# Mutating a minibinder against an extradiol dioxygenase domain protein

The target is the extradiol ring-cleavage dioxygenase class III enzyme subunit B domain-containing protein.

Target sequence: MSRMPVLFVGHGSPMNAIEDNAWRRDWARLGRELPRPKAILMVSAHWETRGASAVSAAAAPETIHDFFGFPQALFDVCYPAPGDPALAARVADLLAPDTVVQHPTRGLDHGAWGVLAPMYPDADIPVVQLSLDRDRSDRWHYEAGRRLAPLRDEGVLIIGSGDIVHNLRAIDFRRPETLPWAERFNDTAKQLILAGDHDPLIDWRTLGPDAEASINSAEHYLPLLYVLGAQTPGEPVSFFTDDVFAAISMTGVQVG

Starting binder sequence: MTLRELFREVLEEFLEYVEKKLKKKKDDGDDPFVVIDIDTLIDALLDPLMYRFREYFANRRRR

This is the structural model for those sequences.
């Protein structure tokens, strides 16, 4: 069995799951071209916990519509992928001795199904989600990604779902043009990712005001650190959906 | 639809969303794995506003 790649997906608007656009089409292309995984481990910006990480352990997770104000078509999305309680237990084992709670009922949030619906539309690949632990450092999340890397040899596709740049508060709704600092930080992040120079990305506050404005809060960025942590040193990286608009980056990263 | 009507509609939906979130957390006995804070609520509001503002201003360009 060849080693699975690891993906970071800049998921953008939940509408990307149902609108016909270039990003959705590129995600569909990835699903057709990548080696088919036995299961998917998703680290979504939209599942944060405190006190411990949680991993979804439901055998048949429900589809979560934890949003409002979008068209009914988005609420009608059902992504009935099976769960994988054995994978959930494996994740908890790999992250021991840190506590990971195996959550018996957590469903799939839109950070997961918004990307997976275009990528694997048949919803026939088991999906497990791992939460972001609100009480852990950025470096802890990177190291968690490193500890999860063996899953790549077990047929698991690890996907981090977020946005390298995510600052909705900075968007001018009259002129939603790309902000220069967002573009600059996205370019800086790409250069560091290509170089395999992860320390500045872990300690991103040291990258200055462009990084602080772009990240704004960590939840859309932290999934990237899991992906980078799972990279074998020297492993090639490539980009997809590589666009910045307003204060949002759609840039995706493929490791391997 | 006017811009005022757009804001009113989104804010009423936001209120219902917040009421459902707070009721669910209370019914689950303060589940420690549910994070509800001001930042997550603000992002939940801003996403649909961004979507609806794009539609509102796109429609105005067609006149």
């Amino acid at each position: 069995m060849s080693r699975m790649p690891v993906l970071f997906v800049g998921h953008g608007s939940p509408m990307n799951a149902i609108e016909d656009n270039a990003w959705r089409r590129d995600w569909a292309r990835l699903g057709r071209e990548l080696p088919r995984p036995k299961a998917i481990l998703m680290v979504s910006a939209h599942w944060e916990t405190r006190g411990a990480s949680a991993v979804s352990a439901a055998a048949a997770p429900e589809t979560i519509h934890d949003f409002f104000g979008f068209p009914q078509a988005l609420f009608d999305v059902c992504y009935p992928a099976p769960g994988d309680p054995a994978l959930a237990a494996r994740v908890a084992d790999l992250l021991a001795p840190d506590t990971v709670v195996q959550h018996p009922t957590r469903g799939l949030d839109h950070g997961a199904w918004g990307v997976l619906a275009p990528m694997y539309p048949d919803a026939d690949i088991p999906v497990v989600q791992l939460s972001l632990d609100r009480d852990r450092s950025d470096r802890w999340h990177y190291e968690a990604g490193r500890r999860l890397a063996p899953l790549r040899d077990e047929g698991v596709l690890i996907i981090g779902s977020g946005d390298i740049v995510h600052n909705l508060r900075a968007i001018d709704f009259r002129r939603p043009e790309t902000l220069p600092w967002a573009e600059r930080f996205n370019d800086t992040a790409k250069q560091l990712i290509l170089a395999g120079d992860h320390d500045p990305l872990i300690d991103w506050r040291t990258l200055g005001p462009d990084a602080e404005a772009s990240i704004n809060s960590a939840e859309h960025y932290l999934p990237l650190l899991y992906v980078l942590g799972a990279q074998t040193p020297g492993e090639p990286v490539s980009f997809f959906t590589d666009d910045v608009f307003a204060a949002i980056s759609m840039t995706g990263v493929q490791v391997g | 639809m006017t811009l005022r009507e757009l804001f009113r509609e989104v804010l009423e939906e936001f209120l219902e969303y917040v009421e459902k979130k707070l009721k669910k957390k209370k019914d689950d006995g303060d589940d420690p794995f549910v994070v509800i804070d001001i930042d997550t609520l603000i992002d939940a509001l801003l996403d649909p506003l961004m979507y609806r503002f794009r539609e509102y201003f796109a429609n105005r360009r067609r006149r």

None of these binders has been made or tested, so every structure and binding effect is a prediction.

1. How does F33L + Y51F change binding to the target? It boosts predicted binding. In the binder's loop, L33 keeps the phenylalanine's contacts with target T49 and V101, reaches target A52, and adds a backbone-to-backbone hydrogen bond with target R50. In helix 2, binder F51 meets target M15, F70 and P71 just as the tyrosine does. The smaller leucine may let the loop settle closer, though neither mutation is tried alone. This variant becomes the parent sequence, on which further mutations are made.

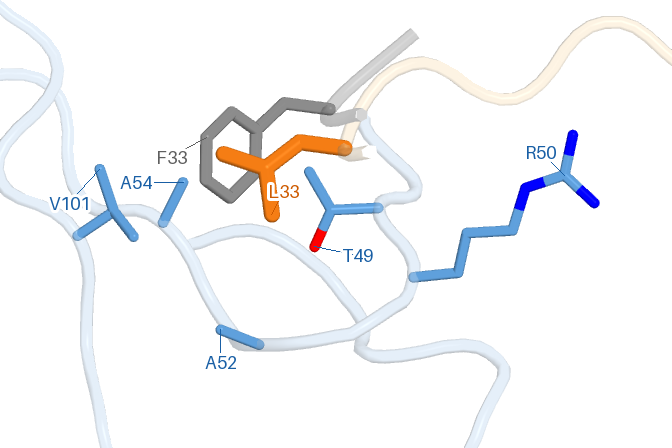
F33L beside target T49, R50, A52, A54 and V101, with the old side chain gray, the new one orange and the target's residues blue. Each close-up shows one of several predicted models, with close polar atoms joined by dashes; the text follows the consensus of the predictions, so the two can differ.

2. Would you expect F14A to loosen the binder's hold on the target? Yes, the predicted hold loosens greatly. Binder F14, in helix 1, rests against target F68. Alanine still reaches that ring, but a methyl group covers much less of it, which probably accounts for the loss. The binder's loop also gives up contacts with target R50 and A52. The parent sequence keeps F14.

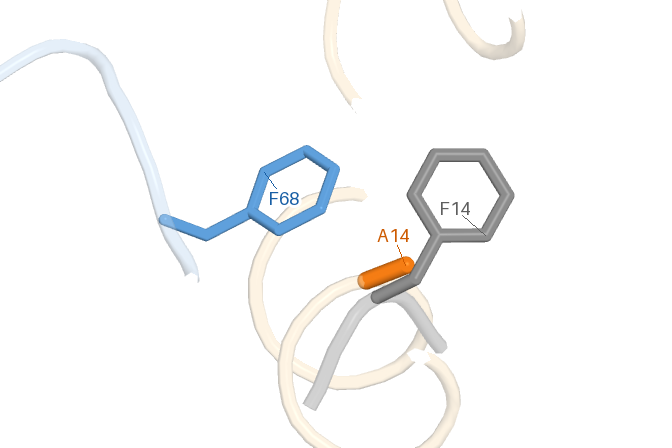
F14A beside target F68.

3. Tighter or looser binding after Y17F? Neither, really, as predicted binding is about the same. Binder Y17, in helix 1, lies against target D66, F67 and F68 and forms a hydrogen bond with D66. Phenylalanine loses the bond but keeps the other contacts, suggesting that the hydroxyl adds little. The mutation is not carried forward.

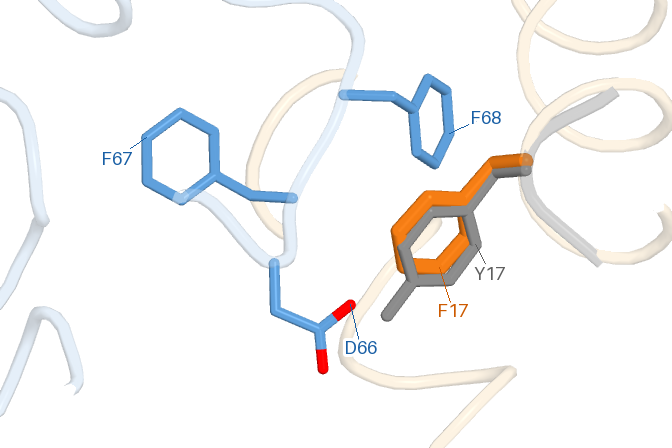
Y17F with target D66, F67 and F68.

4. Is I42E + D47W tolerated without loss of affinity? Yes, with predicted affinity about unchanged. In helix 2, binder E42 stays against target R169 and adds a salt bridge to it. Binder W47 leaves target F70, keeps L168, reaches G12, S13, P14 and I248, and hydrogen-bonds to H166. However, binder D39 loses its bridge to target R169, and binder L45 leaves target F68. Gains and losses may cancel, and the parent sequence stays as it is.

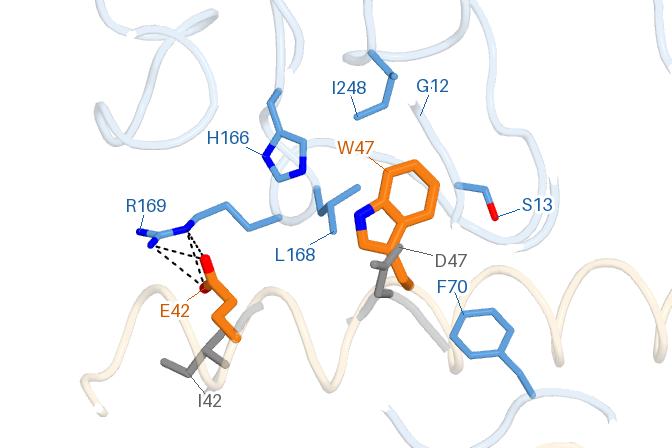
I42E + D47W among target G12, S13, F70, H166, L168, R169 and I248.

5. Does Y17F + K21T make this a better or a worse binder? A worse one, by prediction. These helix 1 mutations remove both the hydrogen bond from binder Y17 and the salt bridge from binder K21 to target D66, and T21 finds no lasting partner. Since Y17F alone is neutral in step 3, the loss points to K21T, at least when the hydroxyl is also missing. Neither mutation is kept.

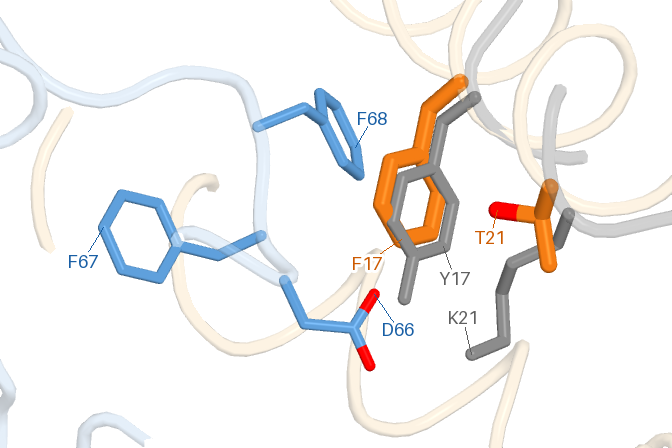
Y17F + K21T near target D66, F67 and F68.

6. Could V35Q + R54N cost the binder some of its grip? Yes, the modelled grip loosens. Binder V35, in the loop, nestles among target E48, T49, R50 and R134, whereas glutamine keeps only R50, and nearby binder L33 loses its backbone hydrogen bond. In helix 2, R54N trades a salt bridge with target E19 for glancing contact with target F173 and P176. Either mutation could be responsible, and both are dropped.

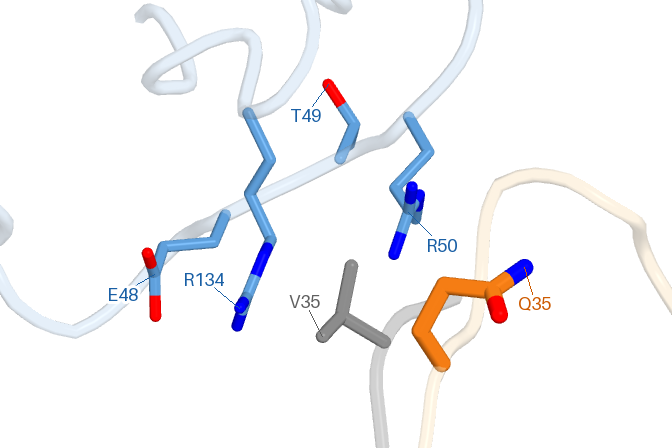
V35Q with target E48, T49, R50 and R134.

7. What does F53N + F57T do to binding? It sharply erodes predicted binding. Late in helix 2, binder F53 lies against target F173 and binder F57 against target R174. With small polar residues in their place, the binder cannot be placed reliably on the target, so there are no new contacts to read. Aromatic cover of this target loop seems important, though the share of each ring is unknown. The parent sequence retains both.

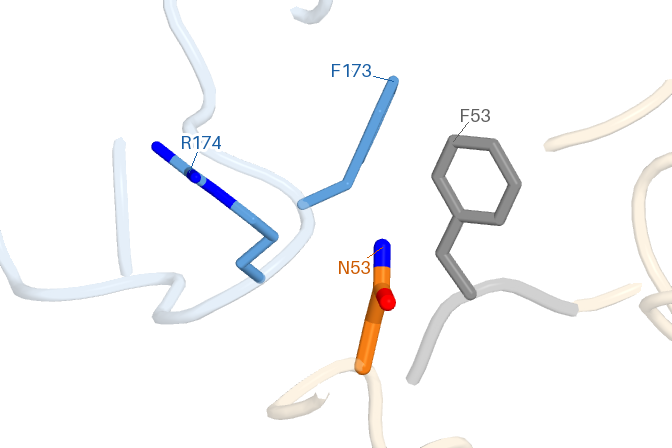
F53N near target F173 and R174, with the variant laid onto the parent's pose.

8. Would you expect L33A + D43E to loosen the hold? Yes, it is predicted to loosen. Binder A33 only grazes target E48 and T49, giving up the leucine's contacts with target A52 and V101 and its backbone bond to target R50. In helix 2, binder E43 remains a negative charge near target E219, like the aspartate it replaces. The pair appears to strip nonpolar contact from the loop without relieving that repulsion, and it is set aside.

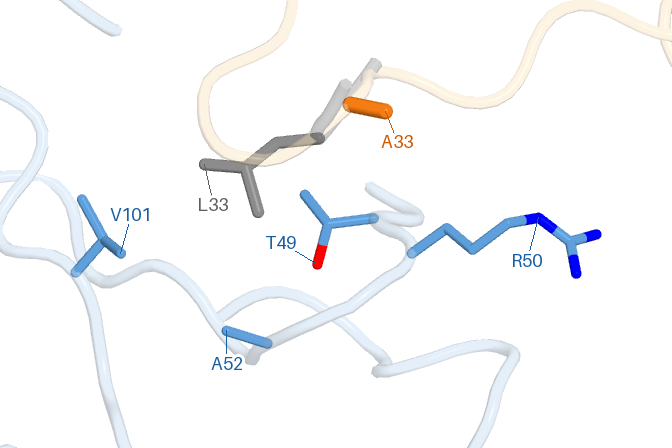
L33A with target T49, R50, A52 and V101.

9. Is binding tighter or looser after L45E + L46N? Far looser, by prediction. In helix 2 of the parent sequence, L45 touches target F68, and L46 sits against target L168, R169 and F173. The variant has no dependable bound arrangement. A charge and an amide are probably poor substitutes for leucines on these largely nonpolar surfaces, although their effects cannot be separated. Both leucines stay.

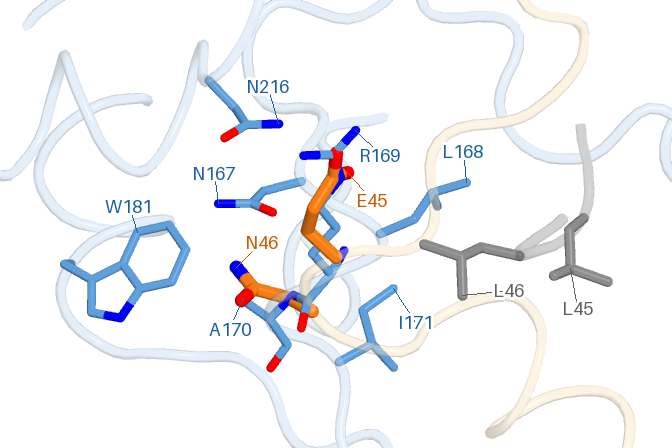
L45E + L46N laid onto the parent's pose, near target N167, L168, R169, A170, I171, W181 and N216.

10. Is D43R + L45Y tolerated without loss of affinity? No, predicted affinity falls. Binder R43 replaces the repulsion from target E219 with salt bridges to target E48 and E219, though it approaches the positive target R134. The bulkier binder Y45 only brushes target F68, and binder D39, I42 and L46 all lose contact with target R169. The losses seem to outweigh the new bridges, but this step alone cannot assign them to either mutation. The parent sequence is unchanged.

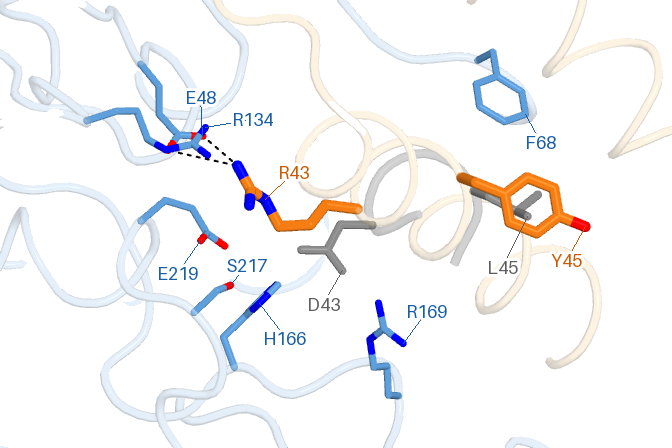
D43R + L45Y among target E48, F68, R134, H166, R169, S217 and E219.

11. Does Y17T turn this into a better or a worse binder? A much worse one is predicted. The ring of binder Y17 spans target D66, F67 and F68, and with threonine the binder finds no trustworthy position on the target. Because phenylalanine is tolerated in step 3, the ring appears to be what matters. Threonine offers a hydroxyl but is probably too short to cover this stretch. Y17 is retained.

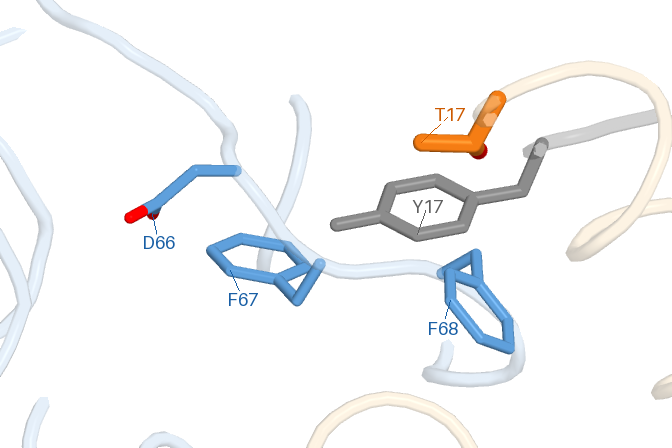
Y17T with target D66, F67 and F68.

12. Could V35W cost the binder some of its grip? Yes, a great deal of its predicted grip. Tryptophan still meets target R50 and R134 but loses the valine's contacts with target E48 and T49. Binder L33 also loses target A52 and its backbone bond to target R50, as in step 6. This suggests that the loop needs a compact residue at position 35 to seat properly, and the parent sequence keeps valine.

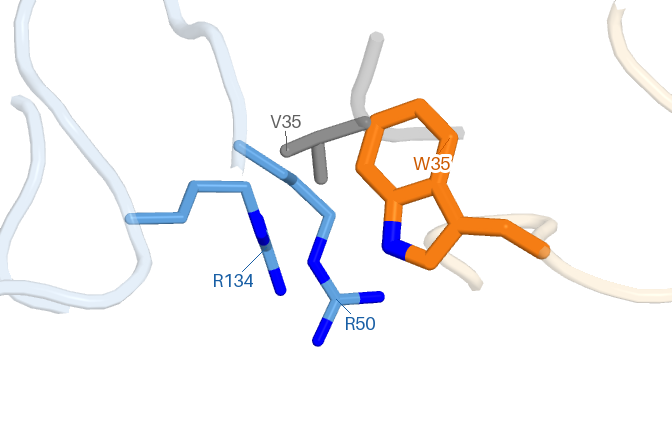
V35W near target R50 and R134, with the parent binder laid onto the variant's pose.

13. How does P48I change binding? It erodes predicted binding. Binder I48, in helix 2, touches target F68, G69 and F70 just as proline does, so its own contacts do not explain the result. Elsewhere, binder D47 loses target F70 and L168, and binder I42 loses target R169. The larger, branched side chain may nudge the helix out of place. The mutation is dropped.

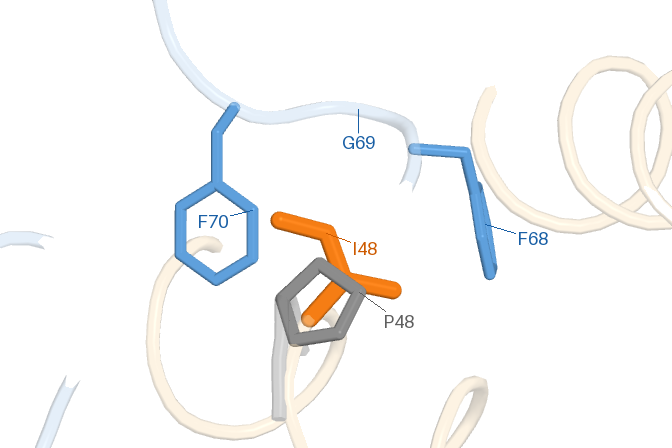
P48I against target F68, G69 and F70.

14. Would you expect P32D + D39Q to loosen the binder's hold? Yes, the computed hold loosens. Binder loop position 32 only skims target R50 with either residue. In helix 2, D39Q reduces a salt bridge with target R169 to a hydrogen bond, while binder L33, I42 and L46 lose contact with target A52, R169 and F173, respectively. Weaker charge pairing or a floppier loop without proline could each contribute. Neither mutation is kept.

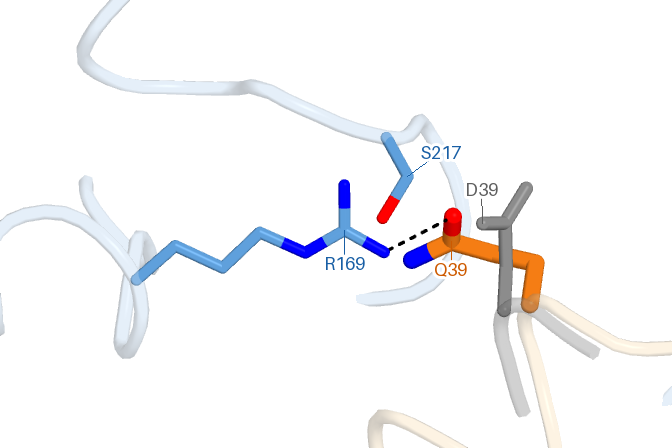
D39Q with target R169 and S217.

15. Tighter or looser binding after D43R + F51Y? Tighter, by prediction. Binder R43 again turns repulsion into salt bridges with target E48 and E219, while binder D39 switches from target R169 to R134, perhaps easing the like charge beside the new arginine. Binder Y51 restores the starting residue and keeps contact with target M15, F70 and P71. The contrast with step 10 suggests that L45Y is the liability there, although the returning tyrosine may also help here. This variant becomes the parent sequence.

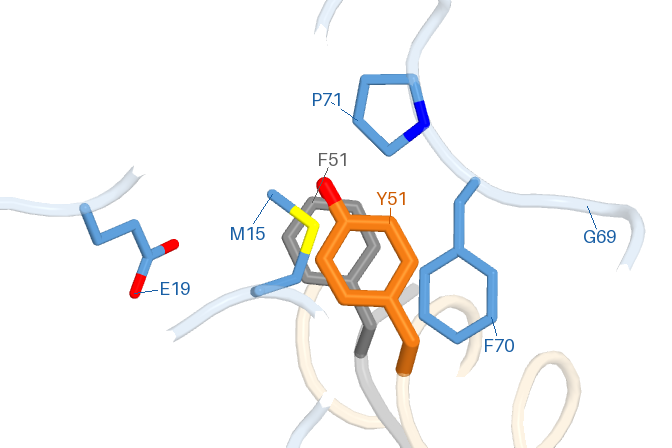
F51Y among target M15, E19, G69, F70 and P71.

16. Is F14D + R52K tolerated without loss of affinity? No, predicted affinity drops steeply. In the parent sequence, F14 lies against target F68, and R52, in helix 2, hydrogen-bonds to the backbone of target G69. No convincing complex emerges for the variant. A charge beside the target's aromatic ring is a likely cause, in keeping with step 2, but an effect of the lysine cannot be excluded. Both mutations are discarded.

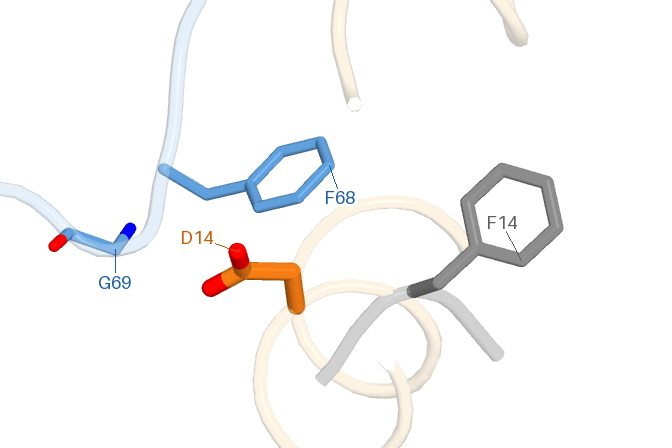
F14D near target F68 and G69.

17. Does L33E + A44V give a better or a worse binder? A far worse one, as modelled. Binder E33 keeps the backbone bond to target R50 but loses the leucine's contacts with target T49, A52 and V101, a patch probably ill suited to a charge. In helix 2, binder V44 presses against target F68, which alanine hardly reaches. That added bulk could help or crowd, so the blame cannot be divided. The parent sequence stands.

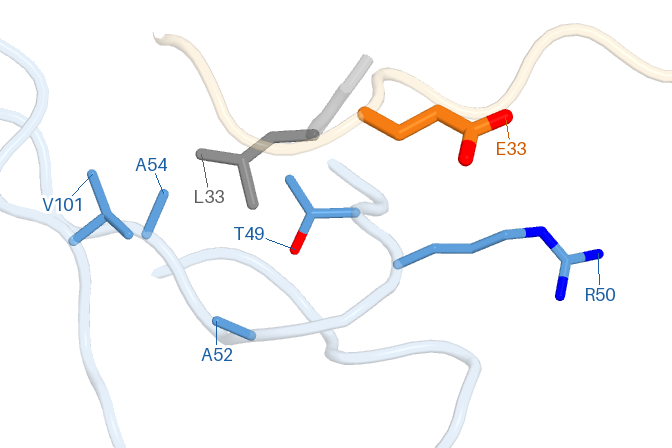
L33E with target T49, R50, A52, A54 and V101.

18. Could P48A cost the binder some of its grip? No, the predicted grip tightens. Binder A48 keeps the proline's contact with target F68 but leaves G69 and F70. Binder V10 now reaches target F68, binder D39 returns from target R134 to R169, and binder L46 regains target F173 as binder F57 loses it. Alanine may allow a more regular helix than proline without the bulk of isoleucine in step 13. The mutation is carried forward.

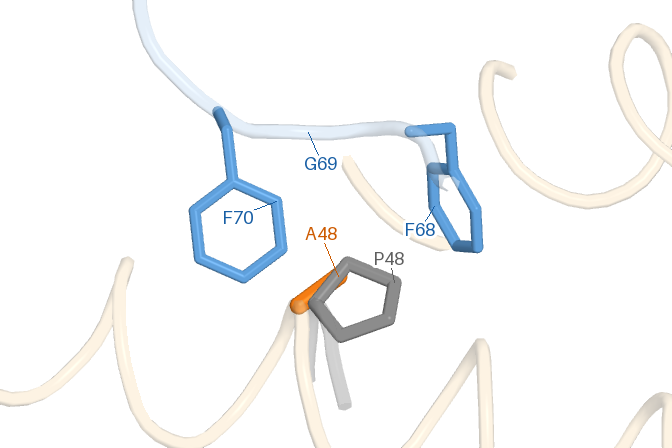
P48A against target F68, G69 and F70.

The best design overall comes from step 18 and differs from the start by F33L + D43R + P48A. It is predicted to bind far better than the starting binder, through a confidently modelled interface.

Final binder sequence: MTLRELFREVLEEFLEYVEKKLKKKKDDGDDPLVVIDIDTLIRALLDALMYRFREYFANRRRR

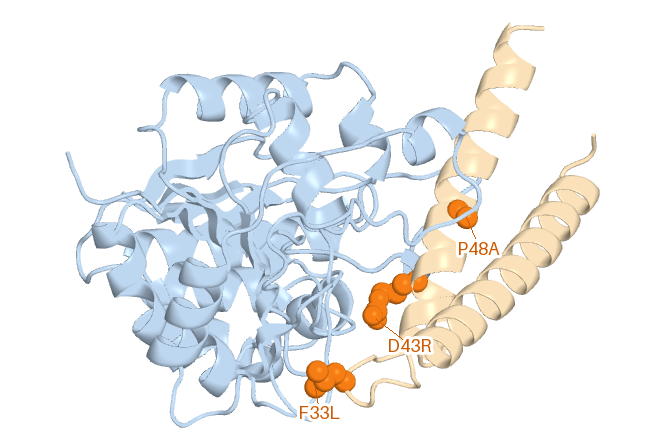
The whole final complex, with the target pale blue, the binder pale orange and the side chains that differ from the start as orange spheres.

The predictions favor a binder that surrounds target F68 with nonpolar surface. Aromatic rings at binder positions 14 and 17 appear central, supported by V10, L45 and a small alanine at 48. The hydroxyl of binder Y17 is dispensable while binder K21 pairs with target D66. Along helix 2, the favored design sets hydrophobic L46, M50, F53 and F57 against the target stretch from L168 to R174, and either phenylalanine or tyrosine at binder position 51 meets target M15, F70 and P71.

In the binder's loop, the predictions favor leucine at 33 against target T49, A52 and V101, and compact valine at 35. They also favor complementary charges, with binder D39 near target R169 and binder R43 near target E48 and E219, although that arginine is part of a gain only alongside L45 and Y51. The changes to avoid are shrinking the aromatic anchors, putting polar or charged residues on the nonpolar patches, and adding bulk at binder positions 35 or 48.